# Substitutions in a minibinder against a flavodoxin-like protein

The starting design is a 65-residue, three-helix minibinder that lays its second helix across a flavodoxin-like domain-containing protein from Lactobacillus selangorensis. The structures here are models, so read every effect on binding as a prediction, never a measurement.

Target sequence: MVAIVYFSHAKENLYRNSVRNLIQGNTAIMAAKIAQQLHATSTEIIPVRPYPANYQQTLTVTKNELDQKRFPDIKPIKIDFHKEKNLFLGFPNWWSTIPRPVATFLKSQSLENVHIYPFCTHEGSQFGYSRKDIQLLAPNAVIHQGLPIRGVCVGQADQAIQNWLSTINL

Starting binder: MTREELIALIYKMFKELGVPPNMALASYFLTAAEENPDATEKELKKLFKKAYKKYLKEIKEDENQ

Here is the predicted structure of the unmutated complex.
């Protein structure tokens, strides 16, 4: 049994060198594929205040949140991490790290001895420093290598996911 | 240099390069800075130009797939 928890932003996202309007965010696509292969369900981190649809407005809001180290409110997530010790944690790489709603989630949980398998969507910088920031927010968790995937590749990610999951001893 | 100061420098870099701000390129710059914690501002700008060339190369490779 595993928990799959992710944050994803649809609407205007960077796609290669331009902005496209996405009906479904890239991380949500990854979370759905991982859930399918694990025969599990996923739980979305939903900020109480949605991010803007516009890309440049999203840059401004997310930059300010990061500079001020904010923990934006998220809708409640009810997972018992005293029982569930395997967490797949998904997010887009924002500013070389995790989005602040993911930071809120991590701060809100008791994650002692939880194995965290990060998966991130990115446009070239892979995880950046997100694994370090996860470890800082969850100091007693075990942070694994994880899977970085380019956003433009999420539609064809099934084999990469299968290969990655085959390396994990659940 | 604080992360806030570094992001301000990165925005100057966007303007100098003539590119609209974006989180992907910003992440390349932030990674280069973290890998070089003792770099001066002048050295960082040189590293950012190198990171920008890498970013452009990888985007071009994506278009060919």
């Amino acid at each position: 049994m595993v928990a799959i928890v992710y944050f994803s932003h649809a609407k205007e996202n960077l796609y290669r060198n331009s902005v496209r309007n996405l009906i479904q965010g890239n991380t949500a696509i990854m979370a759905a594929k991982i859930a399918q292969q694990l025969h599990a369900t996923s739980t979305e981190i939903i900020p109480v205040r949605p991010y803007p649809a516009n890309y440049q407005q999203t840059l401004t809001v997310t930059k300010n949140e990061l500079d001020q180290k904010r923990f934006p409110d998220i809708k409640p997530i009810k997972i018992d991490f005293h029982k569930e010790k395997n967490l797949f944690l998904g997010f887009p790489n924002w500013w070389s790290t995790i989005p602040r709603p993911v930071a809120t989630f991590l701060k809100s949980q008791s994650l002692e001895n939880v194995h965290i398998y990060p998966f991130c969507t990115h446009e070239g910088s892979q995880f950046g420093y997100s694994r370090k920031d996860i470890q800082l927010l969850a100091p007693n968790a075990v942070i694994h290598q994880g899977l970085p995937i380019r956003g433009v590749c999420v539609g064809q990610a099934d084999q990469a996911i299968q290969n990655w999951l085959s390396t994990i001893n659940l | 240099m604080t992360r806030e100061e570094l992001i301000a420098l990165i925005y100057k870099m966007f303007k100098e390069l003539g590119v609209p701000p974006n989180m992907a390129l910003a992440s390349y710059f932030l990674t280069a800075a973290e890998e070089n914690p003792d770099a001066t501002e002048k050295e960082l700008k040189k590293l950012f130009k190198k990171a920008y060339k890498k970013y452009l190369k990888e985007i071009k490779e994506d278009e060919n797939q």

The binder's Ile7, Tyr11, Met23, Ala26 and Leu30 gather around target Trp95. Nearby, binder Ser27 and Thr31 hydrogen-bond to the target loop bearing Asn93 and Ser96. From helix 3, binder Glu58 and Asp62 form salt bridges with target Arg150.

Every substitution is made in the binder. Each variant is built on and compared with the reference, meaning the best design so far.

## I59Y

Problem: What does I59Y, an aromatic ring on helix 3, do?

Solution: Computed binding stays about the same. Binder Ile59 rests against target Asn17, and tyrosine reaches Arg16 as well. Elsewhere, binder Ile7 loses touch with target Trp95, which may offset any gain. The reference stands.

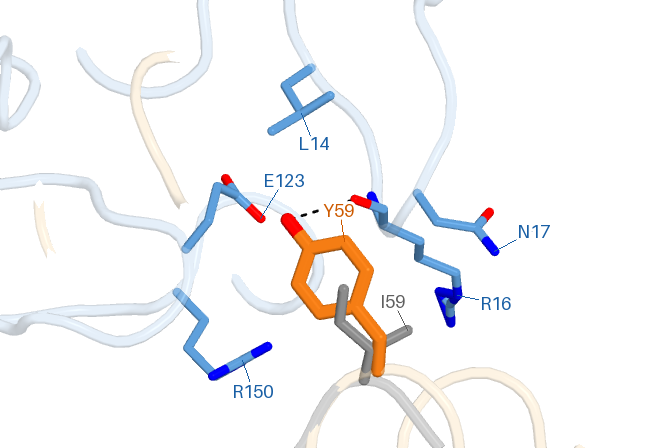
I59Y near target Arg16 and Asn17, with the old side chain gray, the new one orange and target residues blue. Dashes in these pictures mark polar contacts in a single prediction; the description keeps to bonds found in a majority of the models.

## A26T

Problem: How does A26T fare in helix 2?

Solution: The variant is predicted to bind worse and is dropped. Binder Ala26 lies against target Trp95, whereas the threonine variant has no reliable placement. A branched, polar side chain probably fits poorly where a methyl group meets the ring.

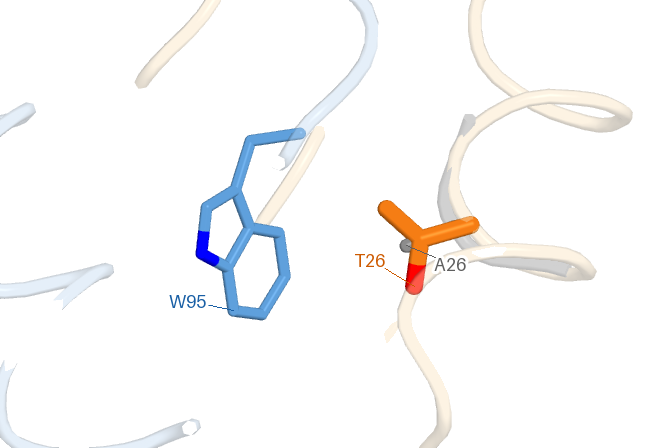
A26T beside target Trp95.

## E63S

Problem: Does E63S, which removes a charge from helix 3, matter?

Solution: The predicted effect is neutral, and Glu63 stays. Both glutamate and serine only graze target Arg16, so there seems to be little interaction to lose.

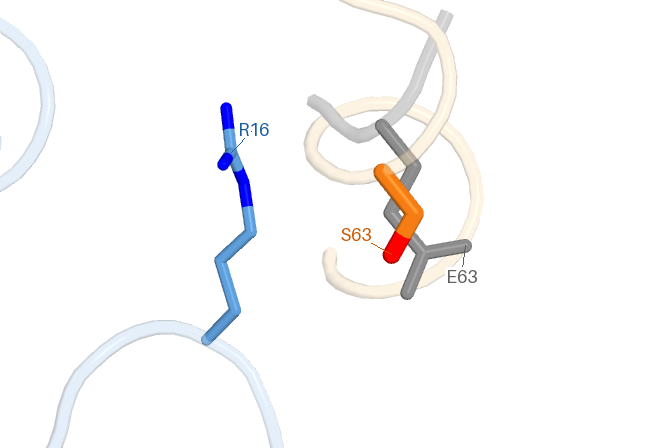
E63S beside target Arg16.

## N22P, A26Y and E34R

Problem: What follows from combining N22P, A26Y and E34R?

Solution: The calculation strongly disfavors the set, and it is discarded. In the reference, binder Asn22 touches target Leu14 and Tyr55, Ala26 touches target Trp95, and Glu34 touches target Tyr129. The variant's position is uncertain. Crowding at 26 would agree with A26T, but the constrained loop or reversed charge could also contribute.

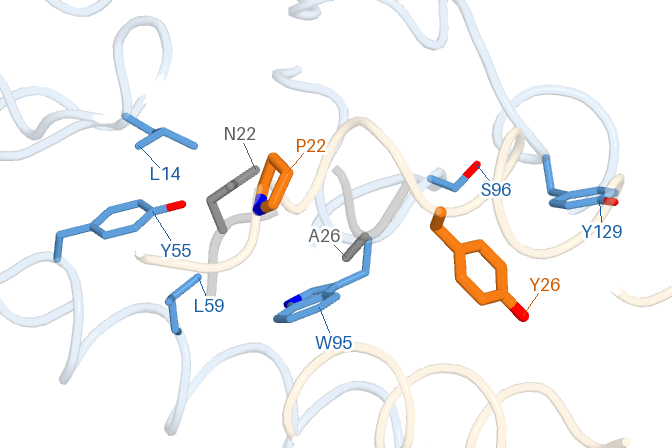
N22P and A26Y with target residues including Leu14, Tyr55 and Trp95.

## Y11Q, A26L and D62E

Problem: How do Y11Q, A26L and D62E perform together?

Solution: Computed binding goes down sharply, so none is kept. No dependable complex emerges. The substitutions remove the binder ring lying on target Lys63 and Trp95, add bulk against that tryptophan, and lengthen an acid paired with target Arg150. Their effects cannot be separated.

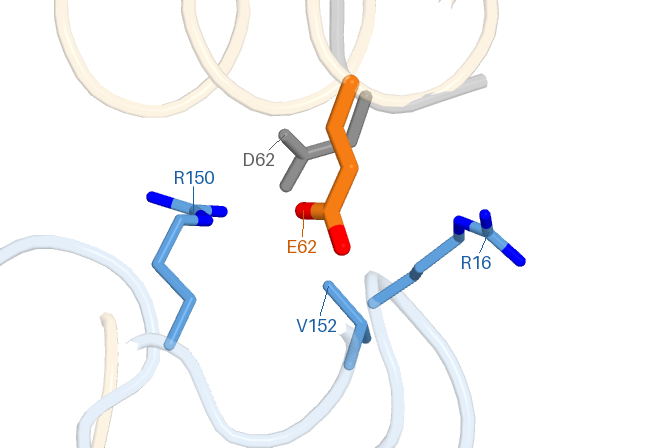
D62E near target Arg16, Arg150 and Val152, with the variant laid onto the earlier design's pose.

## N22E

Problem: What happens with N22E, in the loop before helix 2?

Solution: It comes out far behind in the prediction and is set aside. Binder Asn22 sits against target Leu14 and Tyr55, but with glutamate the model cannot place the binder convincingly. A longer, charged side chain may suit these largely nonpolar neighbors badly, or may disturb the loop.

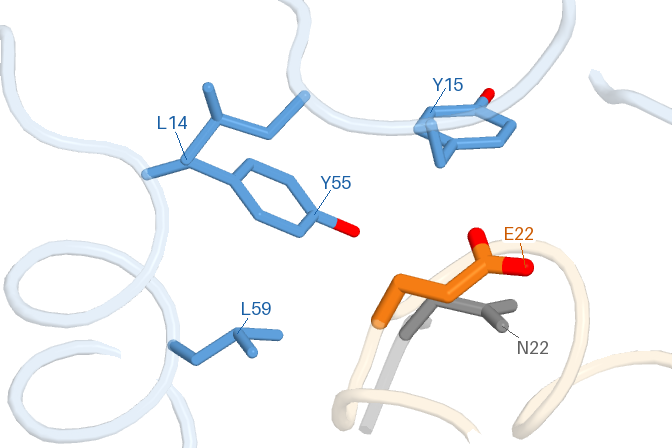
N22E near target Leu14 and Tyr55.

## S27T

Problem: What does the added methyl group of S27T do?

Solution: The predicted effect is negative, so serine stays. Binder Ser27 hydrogen-bonds to target Asn93 and the backbone of Ser96. Threonine touches target Ser96 and Ser125 but loses those bonds, and binder Asn22 leaves target Leu14. The branch likely keeps the hydroxyl from lining up with its partners.

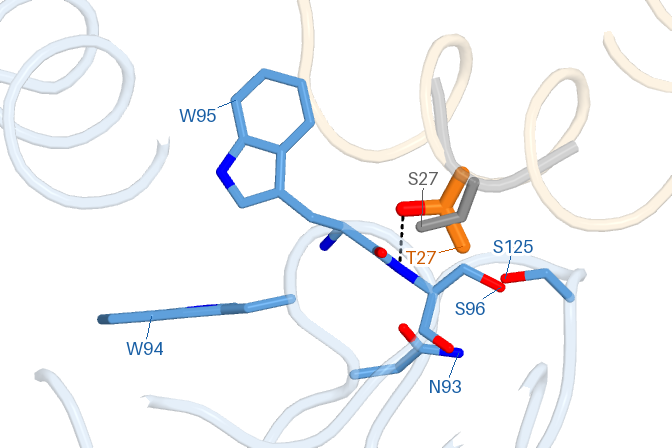
S27T among target Asn93, Ser96 and Ser125.

## I7L

Problem: Does I7L, a swap of isomers in helix 1, make a difference?

Solution: The variant is predicted to bind better and becomes the reference. Leucine meets target Lys63 and Trp95 just as isoleucine does. Elsewhere, binder Met23 gains contact with target Thr62, and the Leu30 backbone hydrogen-bonds to target Tyr129. Leucine's shape and greater preference for helices may let the binder settle more closely.

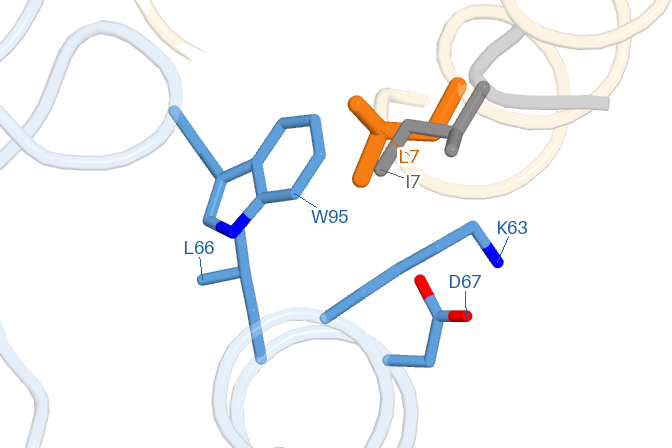
I7L near target Lys63, Leu66 and Trp95.

## E63Q

Problem: How does E63Q, an amide for an acid, compare?

Solution: Computed binding goes down, and Glu63 is retained. In this reference it leans on target Arg16, while glutamine merely brushes Asn17. Binder Ser27 gains contacts with target residues 123 to 125, but Met23 loses target Leu59 and Glu4 loses target Asp67. Since serine was neutral earlier, this shift may matter more than the missing charge.

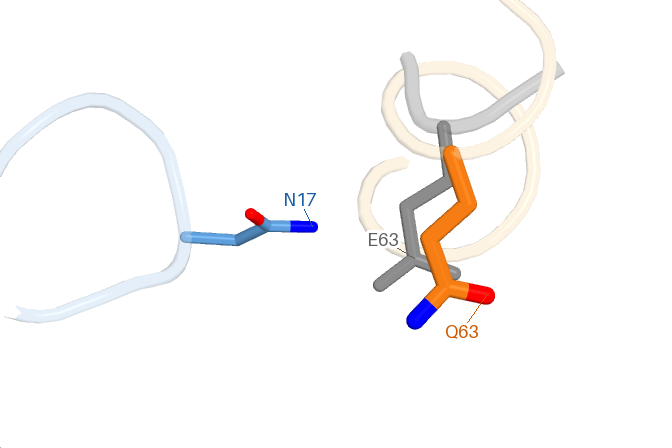
E63Q near target Asn17, with the old binder laid onto the new pose.

## E4Y

Problem: What is the effect of E4Y, early in helix 1?

Solution: The calculation disfavors it, and the reference holds. Binder Glu4 lies near the like charge of target Asp67. Tyrosine removes that pairing and lies on target Leu66 and Lys69, but binder Ala24 loses target Glu123, and Leu30 loses its bond to target Tyr129. Local relief seems to come at helix 2's expense.

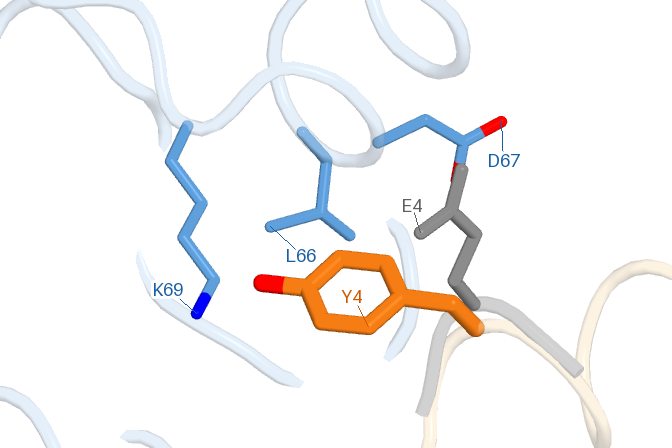
E4Y near target Leu66, Asp67 and Lys69.

## L6P, S27D and E58K

Problem: Where do L6P, S27D and E58K leave the design?

Solution: It is predicted to bind far worse, and all three are dropped. The model finds no trustworthy arrangement. Binder Leu6 hardly meets target Tyr129, but proline can break its helix. Aspartate brings charge into Ser27's hydrogen-bonding site, and lysine replaces an acid paired with target Arg150. Any of these could be responsible.

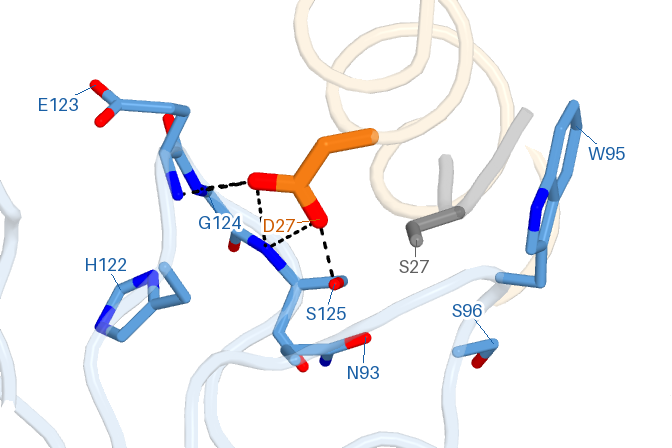
S27D among target Asn93, Ser96 and Glu123.

## Y11Q, M23V and Y55H

Problem: What do Y11Q, M23V and Y55H do jointly?

Solution: The variant falls far behind in the prediction and is not kept. The binder sits differently. Its Gln11 hydrogen-bonds to target Gln56, replacing tyrosine's contacts with Lys63 and Trp95. Binder Val23 lacks methionine's reach to target Thr62 and Trp95, and its backbone bond moves from target Tyr55 to Glu12. Binder residue 55, previously peripheral, meets target Val152. Uncovering Trp95 is a plausible cost, though no substitution is isolated.

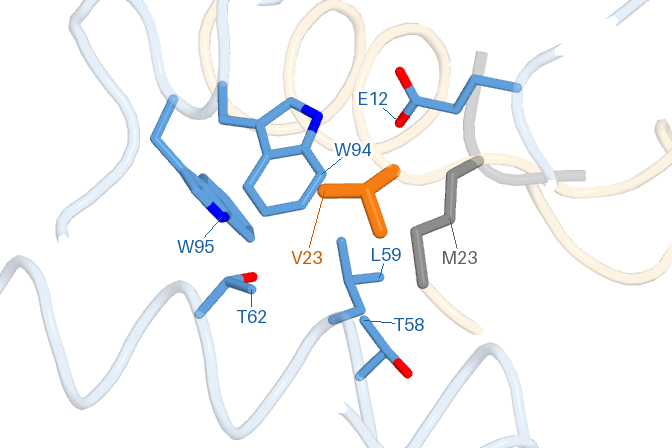
M23V near target Leu59, Trp94 and Trp95, with the old binder laid onto the new pose.

## E58S

Problem: What comes of E58S, a shorter, neutral side chain on helix 3?

Solution: The predicted effect is positive, making this the new reference. Binder Glu58's salt bridge to target Arg150 disappears, and serine only skims Arg150 and Glu123. Binder Leu7 gains target Leu66 and Pro21 settles against target Gln56, while Asn22 loses its contacts and Met23 leaves target Thr62. Removing an acid near target Glu123 may help, but the contacts do not clearly explain the gain.

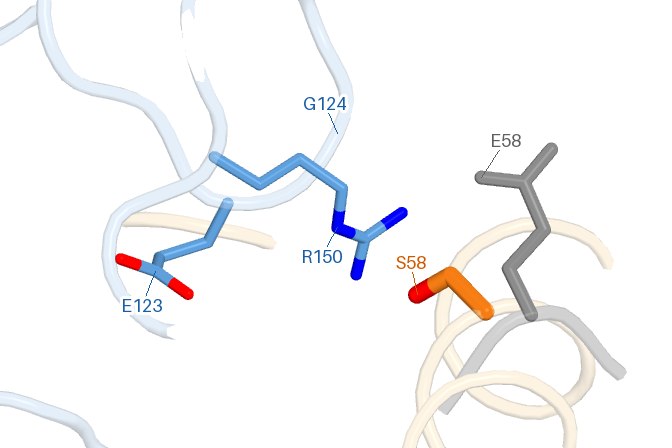
E58S near target Glu123 and Arg150.

## A33G

Problem: Does A33G in helix 2 affect the interface?

Solution: The variant is predicted to bind worse, so alanine remains. Neither residue steadily touches the target, yet the recent Leu7 and Pro21 contacts vanish and those of binder Asn22 return. Glycine's flexibility may loosen the central helix.

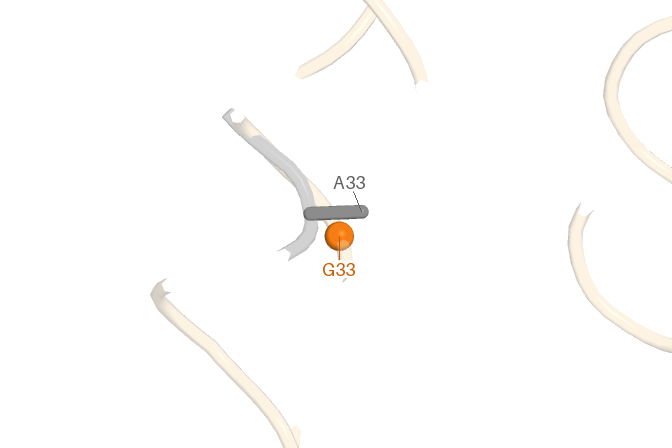
A33G, with no target residue close enough to draw.

## L7A, S27Y and Y55K

Problem: How does the combination L7A, S27Y and Y55K fare?

Solution: Computed binding drops steeply, and the set is discarded. Its placement is unresolved. Alanine shortens the binder leucine touching target Lys63, Leu66 and Trp95, while tyrosine probably overfills Ser27's site. Binder Tyr55 only grazes target Arg16, though lysine could repel it. The individual costs are unknown.

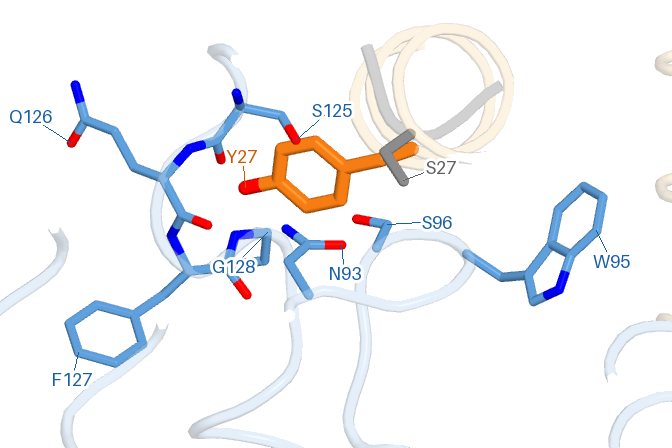
S27Y near target Asn93, Trp95 and Ser96, with the variant laid onto the earlier design's pose.

## Y28F, I59V and Q65F

Problem: What results from Y28F, I59V and Q65F together?

Solution: The calculation favors the trio, and all are carried forward. Binder Phe28 keeps tyrosine's contact with target Gly124 and adds Ser125. Binder Val59 keeps target Asn17 and adds Arg16. Where Gln65 barely reached the target, Phe65 lies on Val152, Cys153 and Gln156, and its backbone hydrogen-bonds to Arg16. The ring may anchor the binder's tail, but credit belongs to the set.

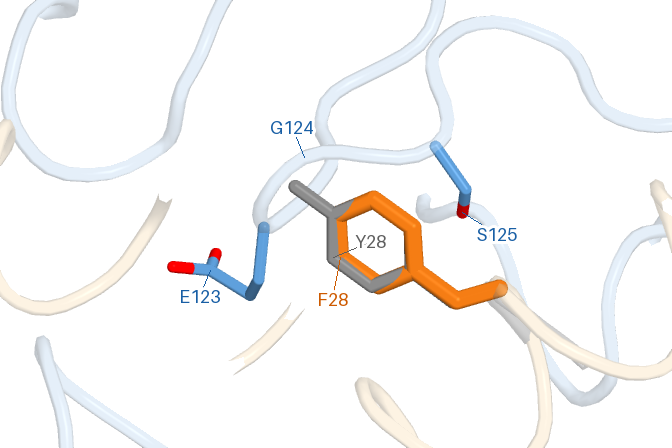
Y28F near target Glu123, Gly124 and Ser125.

## The resulting design

The best design carries I7L, Y28F, E58S, I59V and Q65F. It is predicted to bind far better than the start, with a confidently modeled interface.

Final binder: MTREELLALIYKMFKELGVPPNMALASFFLTAAEENPDATEKELKKLFKKAYKKYLKSVKEDENF

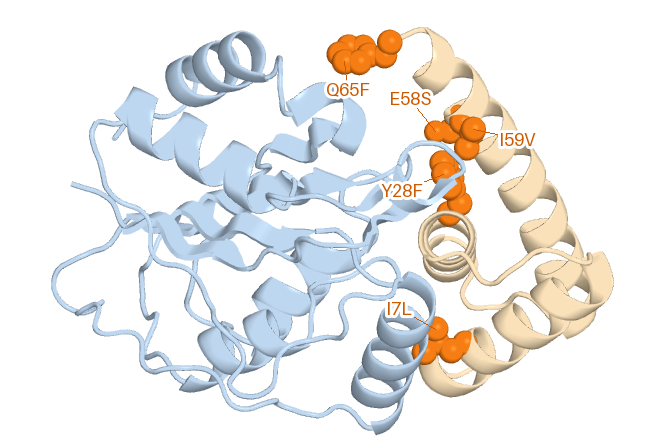
The final complex, with the target pale blue, the binder pale orange and side chains that differ from the start as orange spheres.

## What this target wants

The predictions favor nonpolar cover around target Trp95, from binder Leu7, Tyr11, Met23, Leu30 and a small Ala26. Beside it, they favor an unbranched serine at binder position 27, bonding to target Asn93 and the adjoining backbone, with Thr31 bonding to target Ser96.

At target Arg150, the favored design keeps binder Asp62 as the salt-bridge partner and uses neutral Ser58, which hydrogen-bonds to it in the final model. Binder Arg3 and Glu34 pair there with target Asp133 and Lys132. Phe28, Val59 and Phe65 extend the nonpolar contact and are supported as a group.

The calculations argue against enlarging binder positions 26 or 27, and against glutamate at 22, tyrosine at 4, glutamine at 63 and glycine at 33. A new contact at the edge seems worth little if it unsettles helix 2.